Side-chain replacements in a minibinder against a DUF2442 domain-containing protein

The target was a bacterial DUF2442 domain-containing protein, possibly a single domain of it, with the sequence: MNFSTIEIETPDIVQVAINEEDLTVELSDGRTITVPIAWFPRLVHATERERANWRLIAGGKGIHWPDLDEDISVQALILGKPSQESPESLKKWLDSHKKKT

The starting minibinder had the sequence: MIKEAGKKLYKKLKRYFGVLFFMYWKLNPDNYAVIAMPSENPNILYAFLVNKKGEILYVEEIEKSPSEEEFEKKYKKAVKKLLKALKKR

This is the structural model for those sequences.
Amino acid sequence: MNFSTIEIETPDIVQVAINEEDLTVELSDGRTITVPIAWFPRLVHATERERANWRLIAGGKGIHWPDLDEDISVQALILGKPSQESPESLKKWLDSHKKKT
Amino acid sequence: MIKEAGKKLYKKLKRYFGVLFFMYWKLNPDNYAVIAMPSENPNILYAFLVNKKGEILYVEEIEKSPSEEEFEKKYKKAVKKLLKALKKR
């Protein structure tokens, strides 16, 4: 990466790691990003199994958690944007999610 | 896989002022660029030039902007300053 810029067009996510504290992604343009899972409250309330059950979508432009119905875009991660989910939406999801498990 | 130099820097920064956002990439075999948002002041990002030992060689502050376009311009400008600092070494 001899001419590295932060504005490389639409990089793909090529690797994901997640634990109880952090979400880390590696991008096709060589960038690595780490953010706290607290930025995404559904991930905080998830079990370890649910957090681990993710898959890449849109050719690597996003991450999807089927058990949580949660999506995170590469664009949001590059721009450092936490979840914009309202407390009301989160509570509604929490009530519904607990009934499933 | 995350490189060991990046892990060491992340742990160091997290201990000193907390980190809400940490992005890094390799500039050449011996040097990295890092963008970090401290938890104690999330309206500022730091742009660091860091060597392979995890030592900070140069730092630039970036004030966050409500405009994504303006913020991206500041981001690019800060990275250019890191590259200039690298050439001086």

All structures and binding outcomes described here came from prediction, not from measurement.

The first mutant carried K64N, in a binder loop, and was predicted to leave binding essentially unchanged. The lysine had only grazed target G80, and the asparagine found no lasting partner, so there was probably little to lose. The starting design remained the running best.

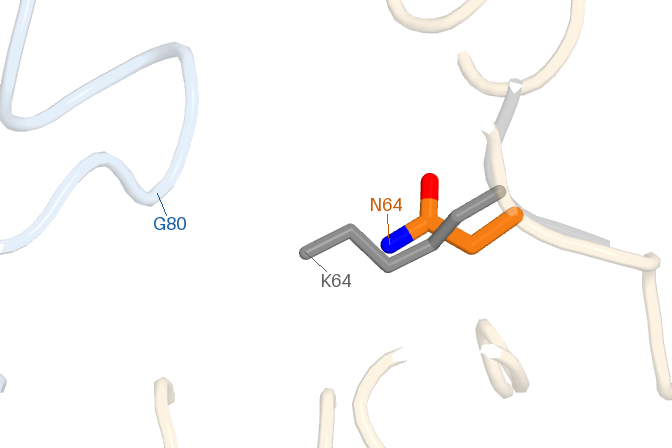
Binder replacement K64N beside target G80, with the old side chain in gray, the new one in orange and target residues in blue, as in all close-ups. Each close-up shows one of several predicted models, with close polar atoms joined by dashes; the text goes by what most predictions agree on, which may be fewer bonds.

M1Q, at the binder's N-terminus, was computed to be neutral and was not kept. The backbone hydrogen bonds from M1 to target Q15 and E26 disappeared, while binder K3 formed a salt bridge with E26 that may have compensated.

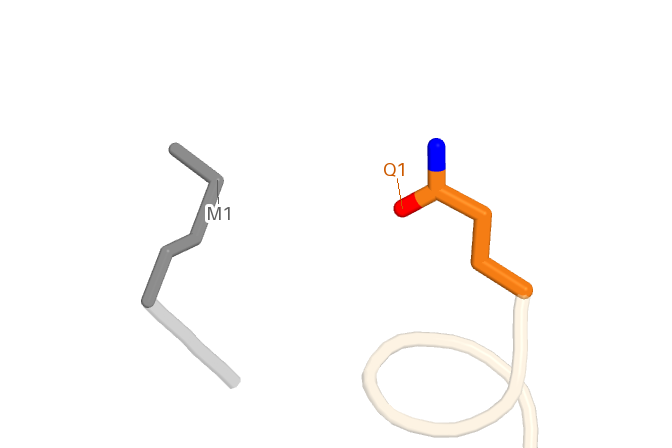
M1Q, with the old binder laid onto the new pose and no target residue near enough to draw.

F21Y, in the binder's first strand, and R75 in place of tyrosine (Y75R), in its second helix, were together predicted to improve binding. Y21 kept the phenylalanine's packing against target I33, V35, W39 and G80 and added hydrogen bonds to the backbone of target L77 and I78. Tyrosine suits such a site, offering a ring to the nonpolar side chains and a hydroxyl to the main chain. Position 75 exchanged packing on target I6 for a salt bridge with target E7, although it lay near the like charge of target R31. Either replacement could have supplied the gain, and both entered the running best.

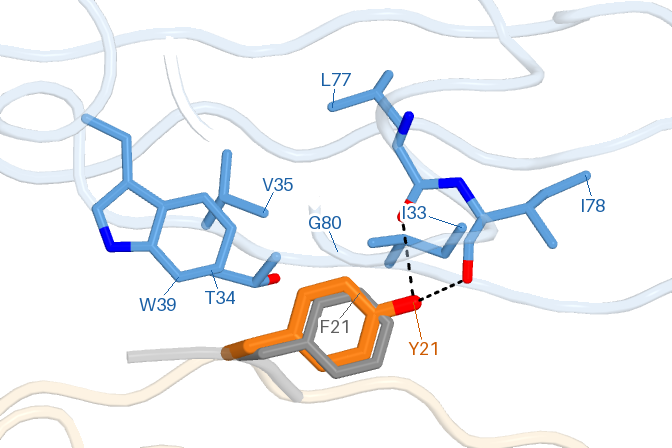
F21Y among target I33, T34, V35, W39, L77, I78 and G80.

Combining I2Q, in the N-terminal loop, with M23Y, in the first strand, was predicted to destabilize the complex greatly. Binder I2 had rested on target T24, and binder M23 on target R31 and I33. The mutant could not be placed reliably on the target, so its contacts could not show whether the polar glutamine or the bulky ring was responsible.

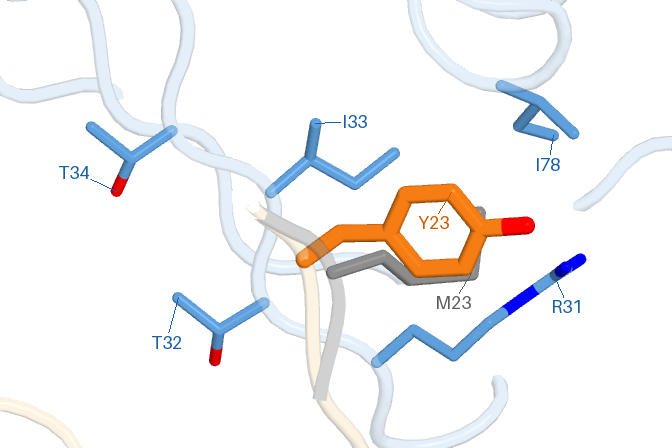
M23Y with target R31, T32, I33, T34 and I78.

F22L, in the first strand, made no appreciable difference to predicted binding and was set aside. Both residues formed the same backbone-to-backbone hydrogen bond with target T34. Strands pair through their main chains, which may explain why the ring was dispensable.

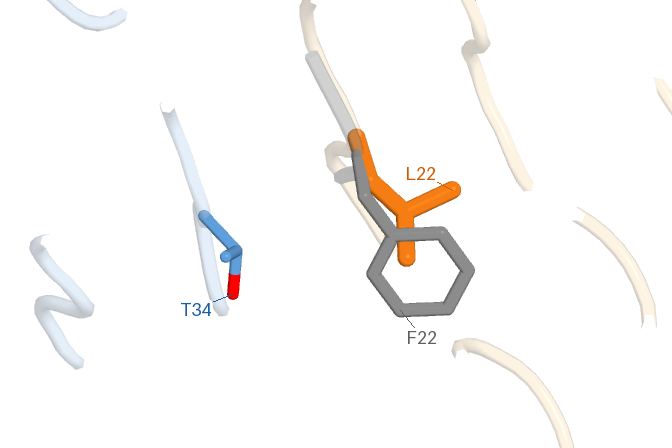
F22L opposite target T34.

The mutant with Y24Q in the first strand and R75Q in the second helix was expected to hurt binding. Q24 preserved the main-chain hydrogen bond with target T32 but not the tyrosine's packing against it. Q75 lacked the salt bridge to target E7 and merely brushed target I78. Each replacement thus removed a side-chain interaction, and their costs could not be separated.

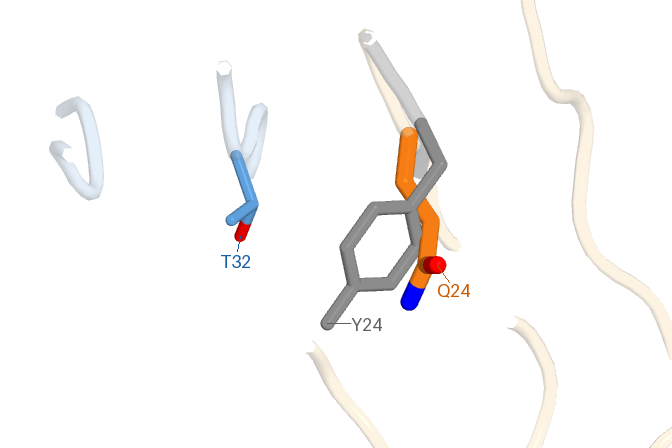
Y24Q opposite target T32.

M23F and N28D, both in the first strand, were computed to be strongly unfavorable as a pair. Binder N28 had made no persistent contact, whereas M23 had lain against target R31 and I33, and the mutant gave no trustworthy binding geometry. This second loss with an aromatic residue at position 23 suggested that a rigid ring fitted poorly there, although neither ring was tested alone.

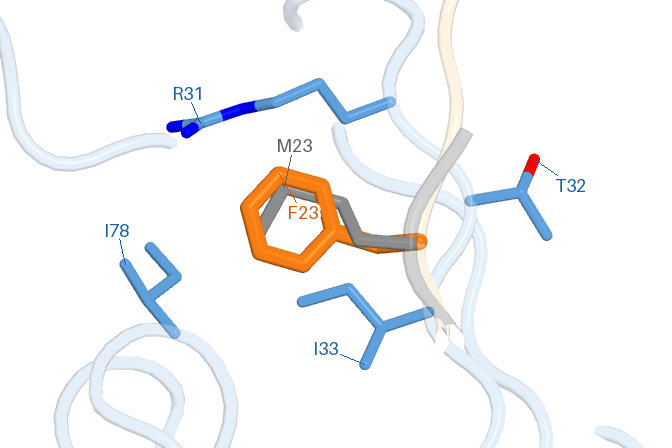
M23F with target R31, T32, I33 and I78.

Introducing L20Y in the first strand with M37F in the second was predicted to impair binding. L20 had only skimmed target T34, V35 and P36, and M37 had been at the edge of contact with target W39. Y20 now packed against P36, and F37 against W39 and G80. These added contacts did not explain the result, though one or both rings may have crowded the interface.

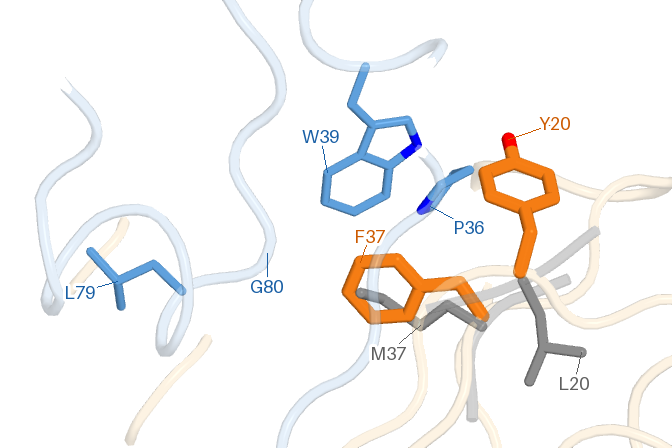
L20Y and M37F with target P36, W39, L79 and G80.

The single replacement L20A was predicted to stabilize the complex and joined the running best. Alanine, like leucine, made only glancing contact with target T34, V35 and P36, but binder M37 now packed against target G80. A small side chain may have let the neighboring surfaces settle together, a reading consistent with the loss computed for the mutant containing Y20.

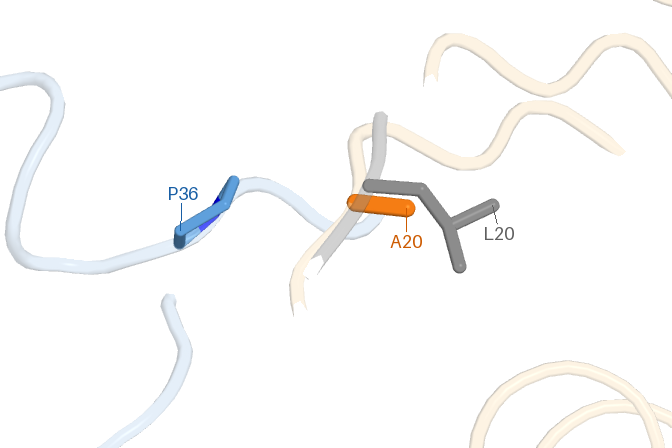
L20A beside target P36.

Y10N, in the first helix, together with W25K, in the first strand, was expected to hurt binding severely. Binder Y10 had hydrogen-bonded to target D22 and packed against D22 and T34, while binder W25 had leaned on target R31. No dependable arrangement emerged for the mutant. Asparagine has less reach than tyrosine, and lysine would bring a positive charge toward an arginine, so either change was a plausible cause.

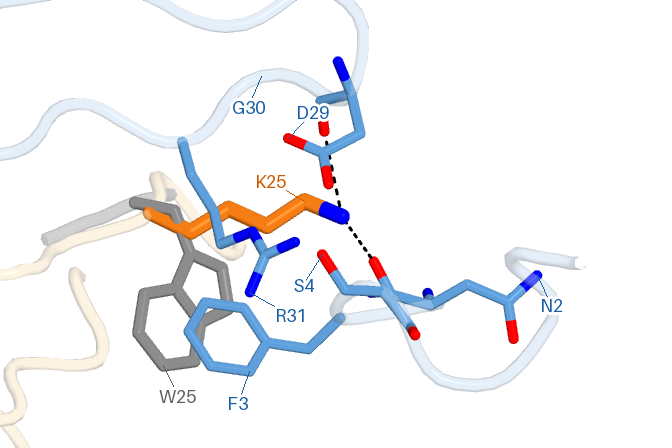
W25K with target N2, F3, S4, D29, G30 and R31.

Pairing the terminal replacement M1D with Y24T in the first strand was computed to be highly unfavorable. D1 lost the backbone hydrogen bond to target Q15, and binder T24 kept its main-chain pairing with target T32 without the ring's packing. Binder I2, V19 and M23 also lost their respective contacts with target T24, P36 and I78. A regained salt bridge from binder R75 to target E7 apparently could not offset this wider loosening.

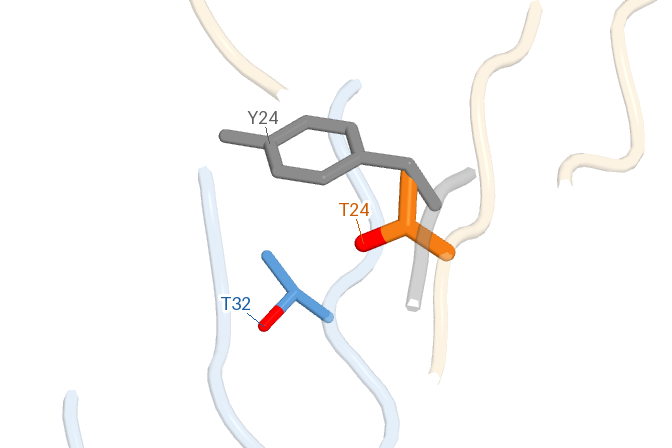
Y24T opposite target T32.

On its own, W25Y in the first strand was predicted to impair binding sharply. Tyrosine still lay against target R31, but binder M1 lost its hydrogen bond to target Q15, and binder V19 and M23 came away from target P36 and I78. The broader indole of tryptophan may cover the arginine better and steady the surrounding interface. An aromatic ring as such appeared insufficient.

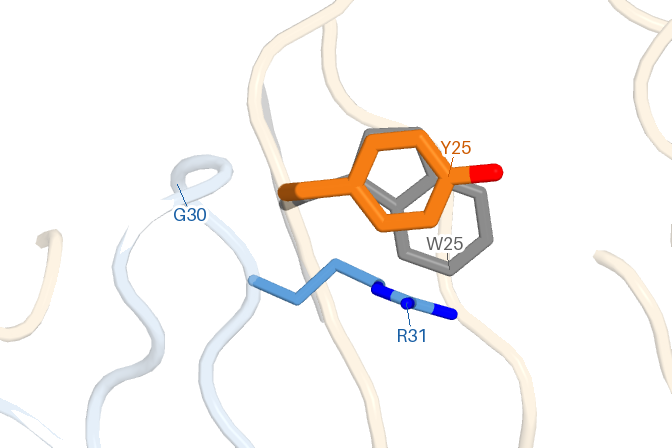
W25Y beside target G30 and R31.

Two loop replacements, M1S and S39L, were jointly predicted to destabilize the complex markedly. S1 lacked the backbone hydrogen bond to target Q15, and binder L39 lost the serine's faint contact with target P36 and W39. Packing by binder I2, V19 and M23 again diminished. Since M1Q had been tolerated earlier, suspicion fell on the larger side chain at position 39, but no mutant isolated it.

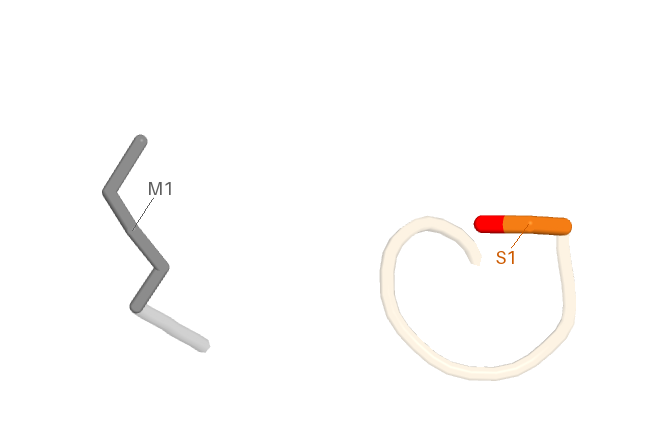
M1S, with the old binder superposed on the new pose and no target residue close enough to show.

Y21E, in the first strand, combined with E68R, in the second helix, was computed to be very unfavorable. Binder E21 still touched target I33, V35 and W39, but lost the packing on L77 and G80 and the hydrogen bonds to the backbone of L77 and I78. R68 gave up a salt bridge with target K81 for packing on target I8, T10, Q75 and L79 and a hydrogen bond to T10. The binder shifted, and its M37 left target G80. Placing a carboxylate among nonpolar residues is generally costly and may have contributed.

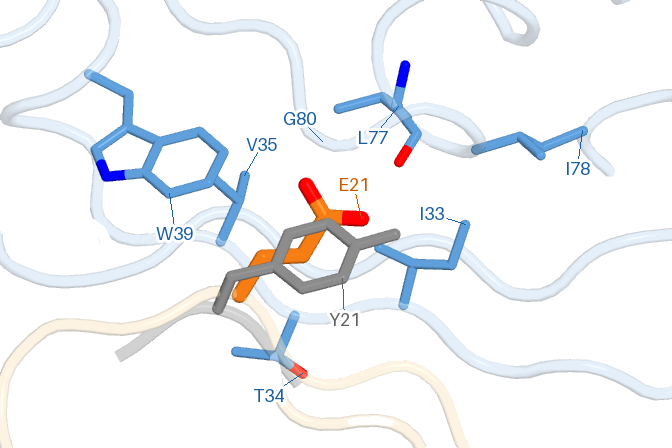
Y21E among target I33, T34, V35, W39, L77, I78 and G80.

When E68R was instead paired with K14R, in the first helix, the mutant was expected neither to help nor to hurt, and it was not adopted. R14 lost the lysine's salt bridges to target E21 and D22. R68 again left target K81, hydrogen-bonding to target T10 and packing against T10 and L79. These salt bridges therefore seemed replaceable, and Y21E became the likelier cause of the preceding loss.

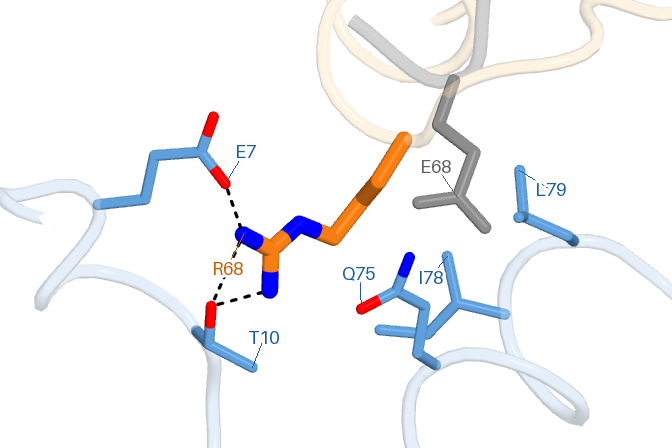
E68R with target E7, T10, Q75, I78 and L79, the old binder laid onto the new pose.

F48M, in the third strand, and S67D, in a loop, were together computed to be favorable, and both were carried into the running best. Neither position held a stable contact with the target before or after. Elsewhere, binder K3 gained a backbone hydrogen bond to target E26, and binder R75 and K76 formed salt bridges with target E7 and E9, while binder M23 lost contact with target I78. The benefit was presumably indirect, and the contacts did not reveal its origin.

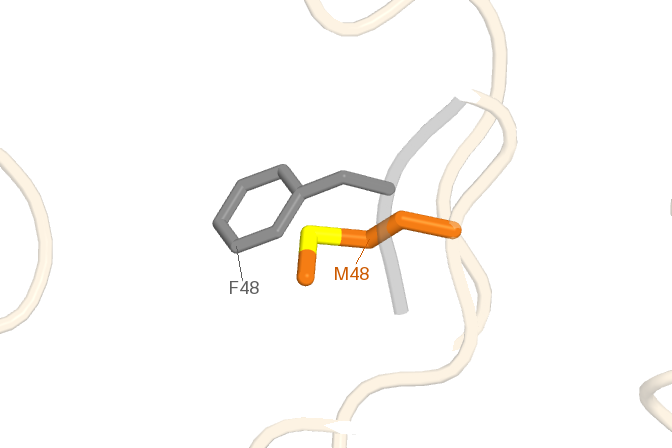
F48M, with no target residue close enough to draw.

Y24L, made alone in the first strand, was predicted to impair binding greatly. The main-chain hydrogen bond with target T32 survived, but the packing on T32 did not. Binder K3, V19 and Y21 also lost contacts with target E26, P36 and L77, respectively. This mutant isolated position 24 and agreed with those containing glutamine or threonine there, suggesting that the tyrosine side chain supplied something that strand pairing alone could not.

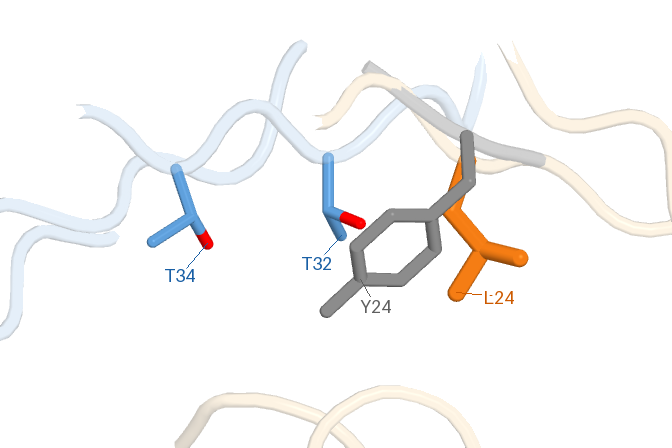
Y24L with target T32 and T34.

A large destabilization of the complex was predicted for M23I, in the same strand. Isoleucine retained the packing on target R31 and I33, so the local contacts offered little explanation. Binder M37 gained contact with target W39, but binder K3, V19 and K76 lost theirs with target E26, P36 and E9. Considered alongside the tyrosine and phenylalanine mutants, this suggested a preference for methionine's flexible, unbranched chain.

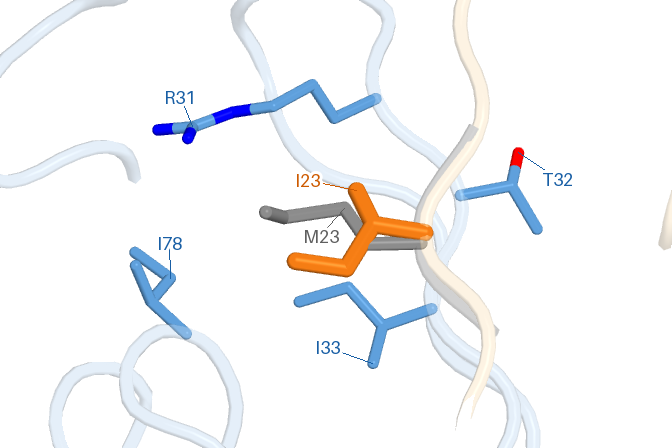
M23I with target R31, T32, I33 and I78.

K3W, in the N-terminal loop, with E72T, in the second helix, was expected to hurt binding. W3 lost the backbone hydrogen bond to target E26, and the shorter T72 no longer reached target L79. Binder M1 and I2 also let go of target Q15, T24 and E26, although binder A20 gained packing on target W39. Either the loosened terminus or the lost helix contact could have accounted for the decline.

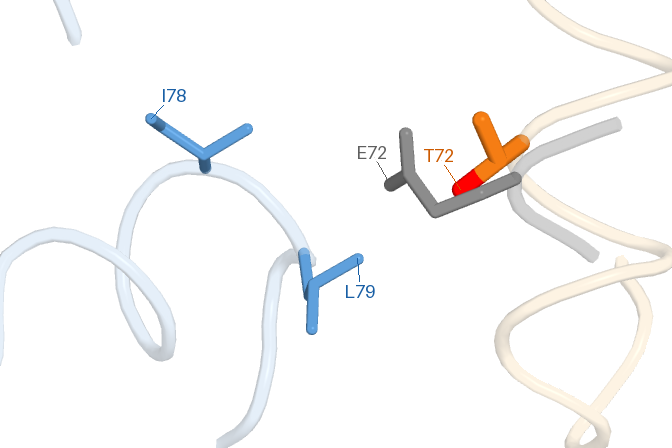
E72T near target I78 and L79.

The best design overall carried L20A, F21Y, F48M, S67D and Y75R. Its interface was modelled with confidence, and it was predicted to bind far better than the starting design.

Its sequence was: MIKEAGKKLYKKLKRYFGVAYFMYWKLNPDNYAVIAMPSENPNILYAMLVNKKGEILYVEEIEKSPDEEEFEKKRKKAVKKLLKALKKR

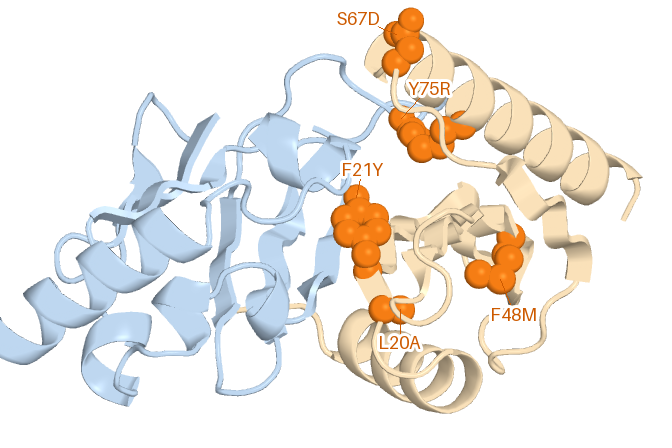
The whole final complex, with the target in pale blue, the binder in pale orange and side chains that differ from the start as orange spheres.

Taken together, the predictions favored a binder whose first strand paired with target T34 and T32 through the backbone of positions 22 and 24. Along that strand they favored a small residue at 20 and tyrosine at 21, where it met target I33, V35 and W39 and hydrogen-bonded to the backbone of L77 and I78. Position 22 accepted phenylalanine or leucine. Single replacements gave the clearest support to methionine at 23 against target R31 and I33, tyrosine at 24 against T32, and tryptophan at 25 against R31.

Around this core, the preferred design kept its N-terminal loop on target Q15, T24 and E26, its Y10 on target D22 and T34, and its E72 on target L79, with the basic R75 and K76 facing target E7 and E9. Support for these features was less direct, and changes at binder positions 1, 14, 64 and 68 could be tolerated. The predictions argued against a branched or aromatic residue at 23 and smaller side chains at 24 or 25, and, less certainly, against a negative charge at 21 or added bulk at binder positions 20, 37 and 39.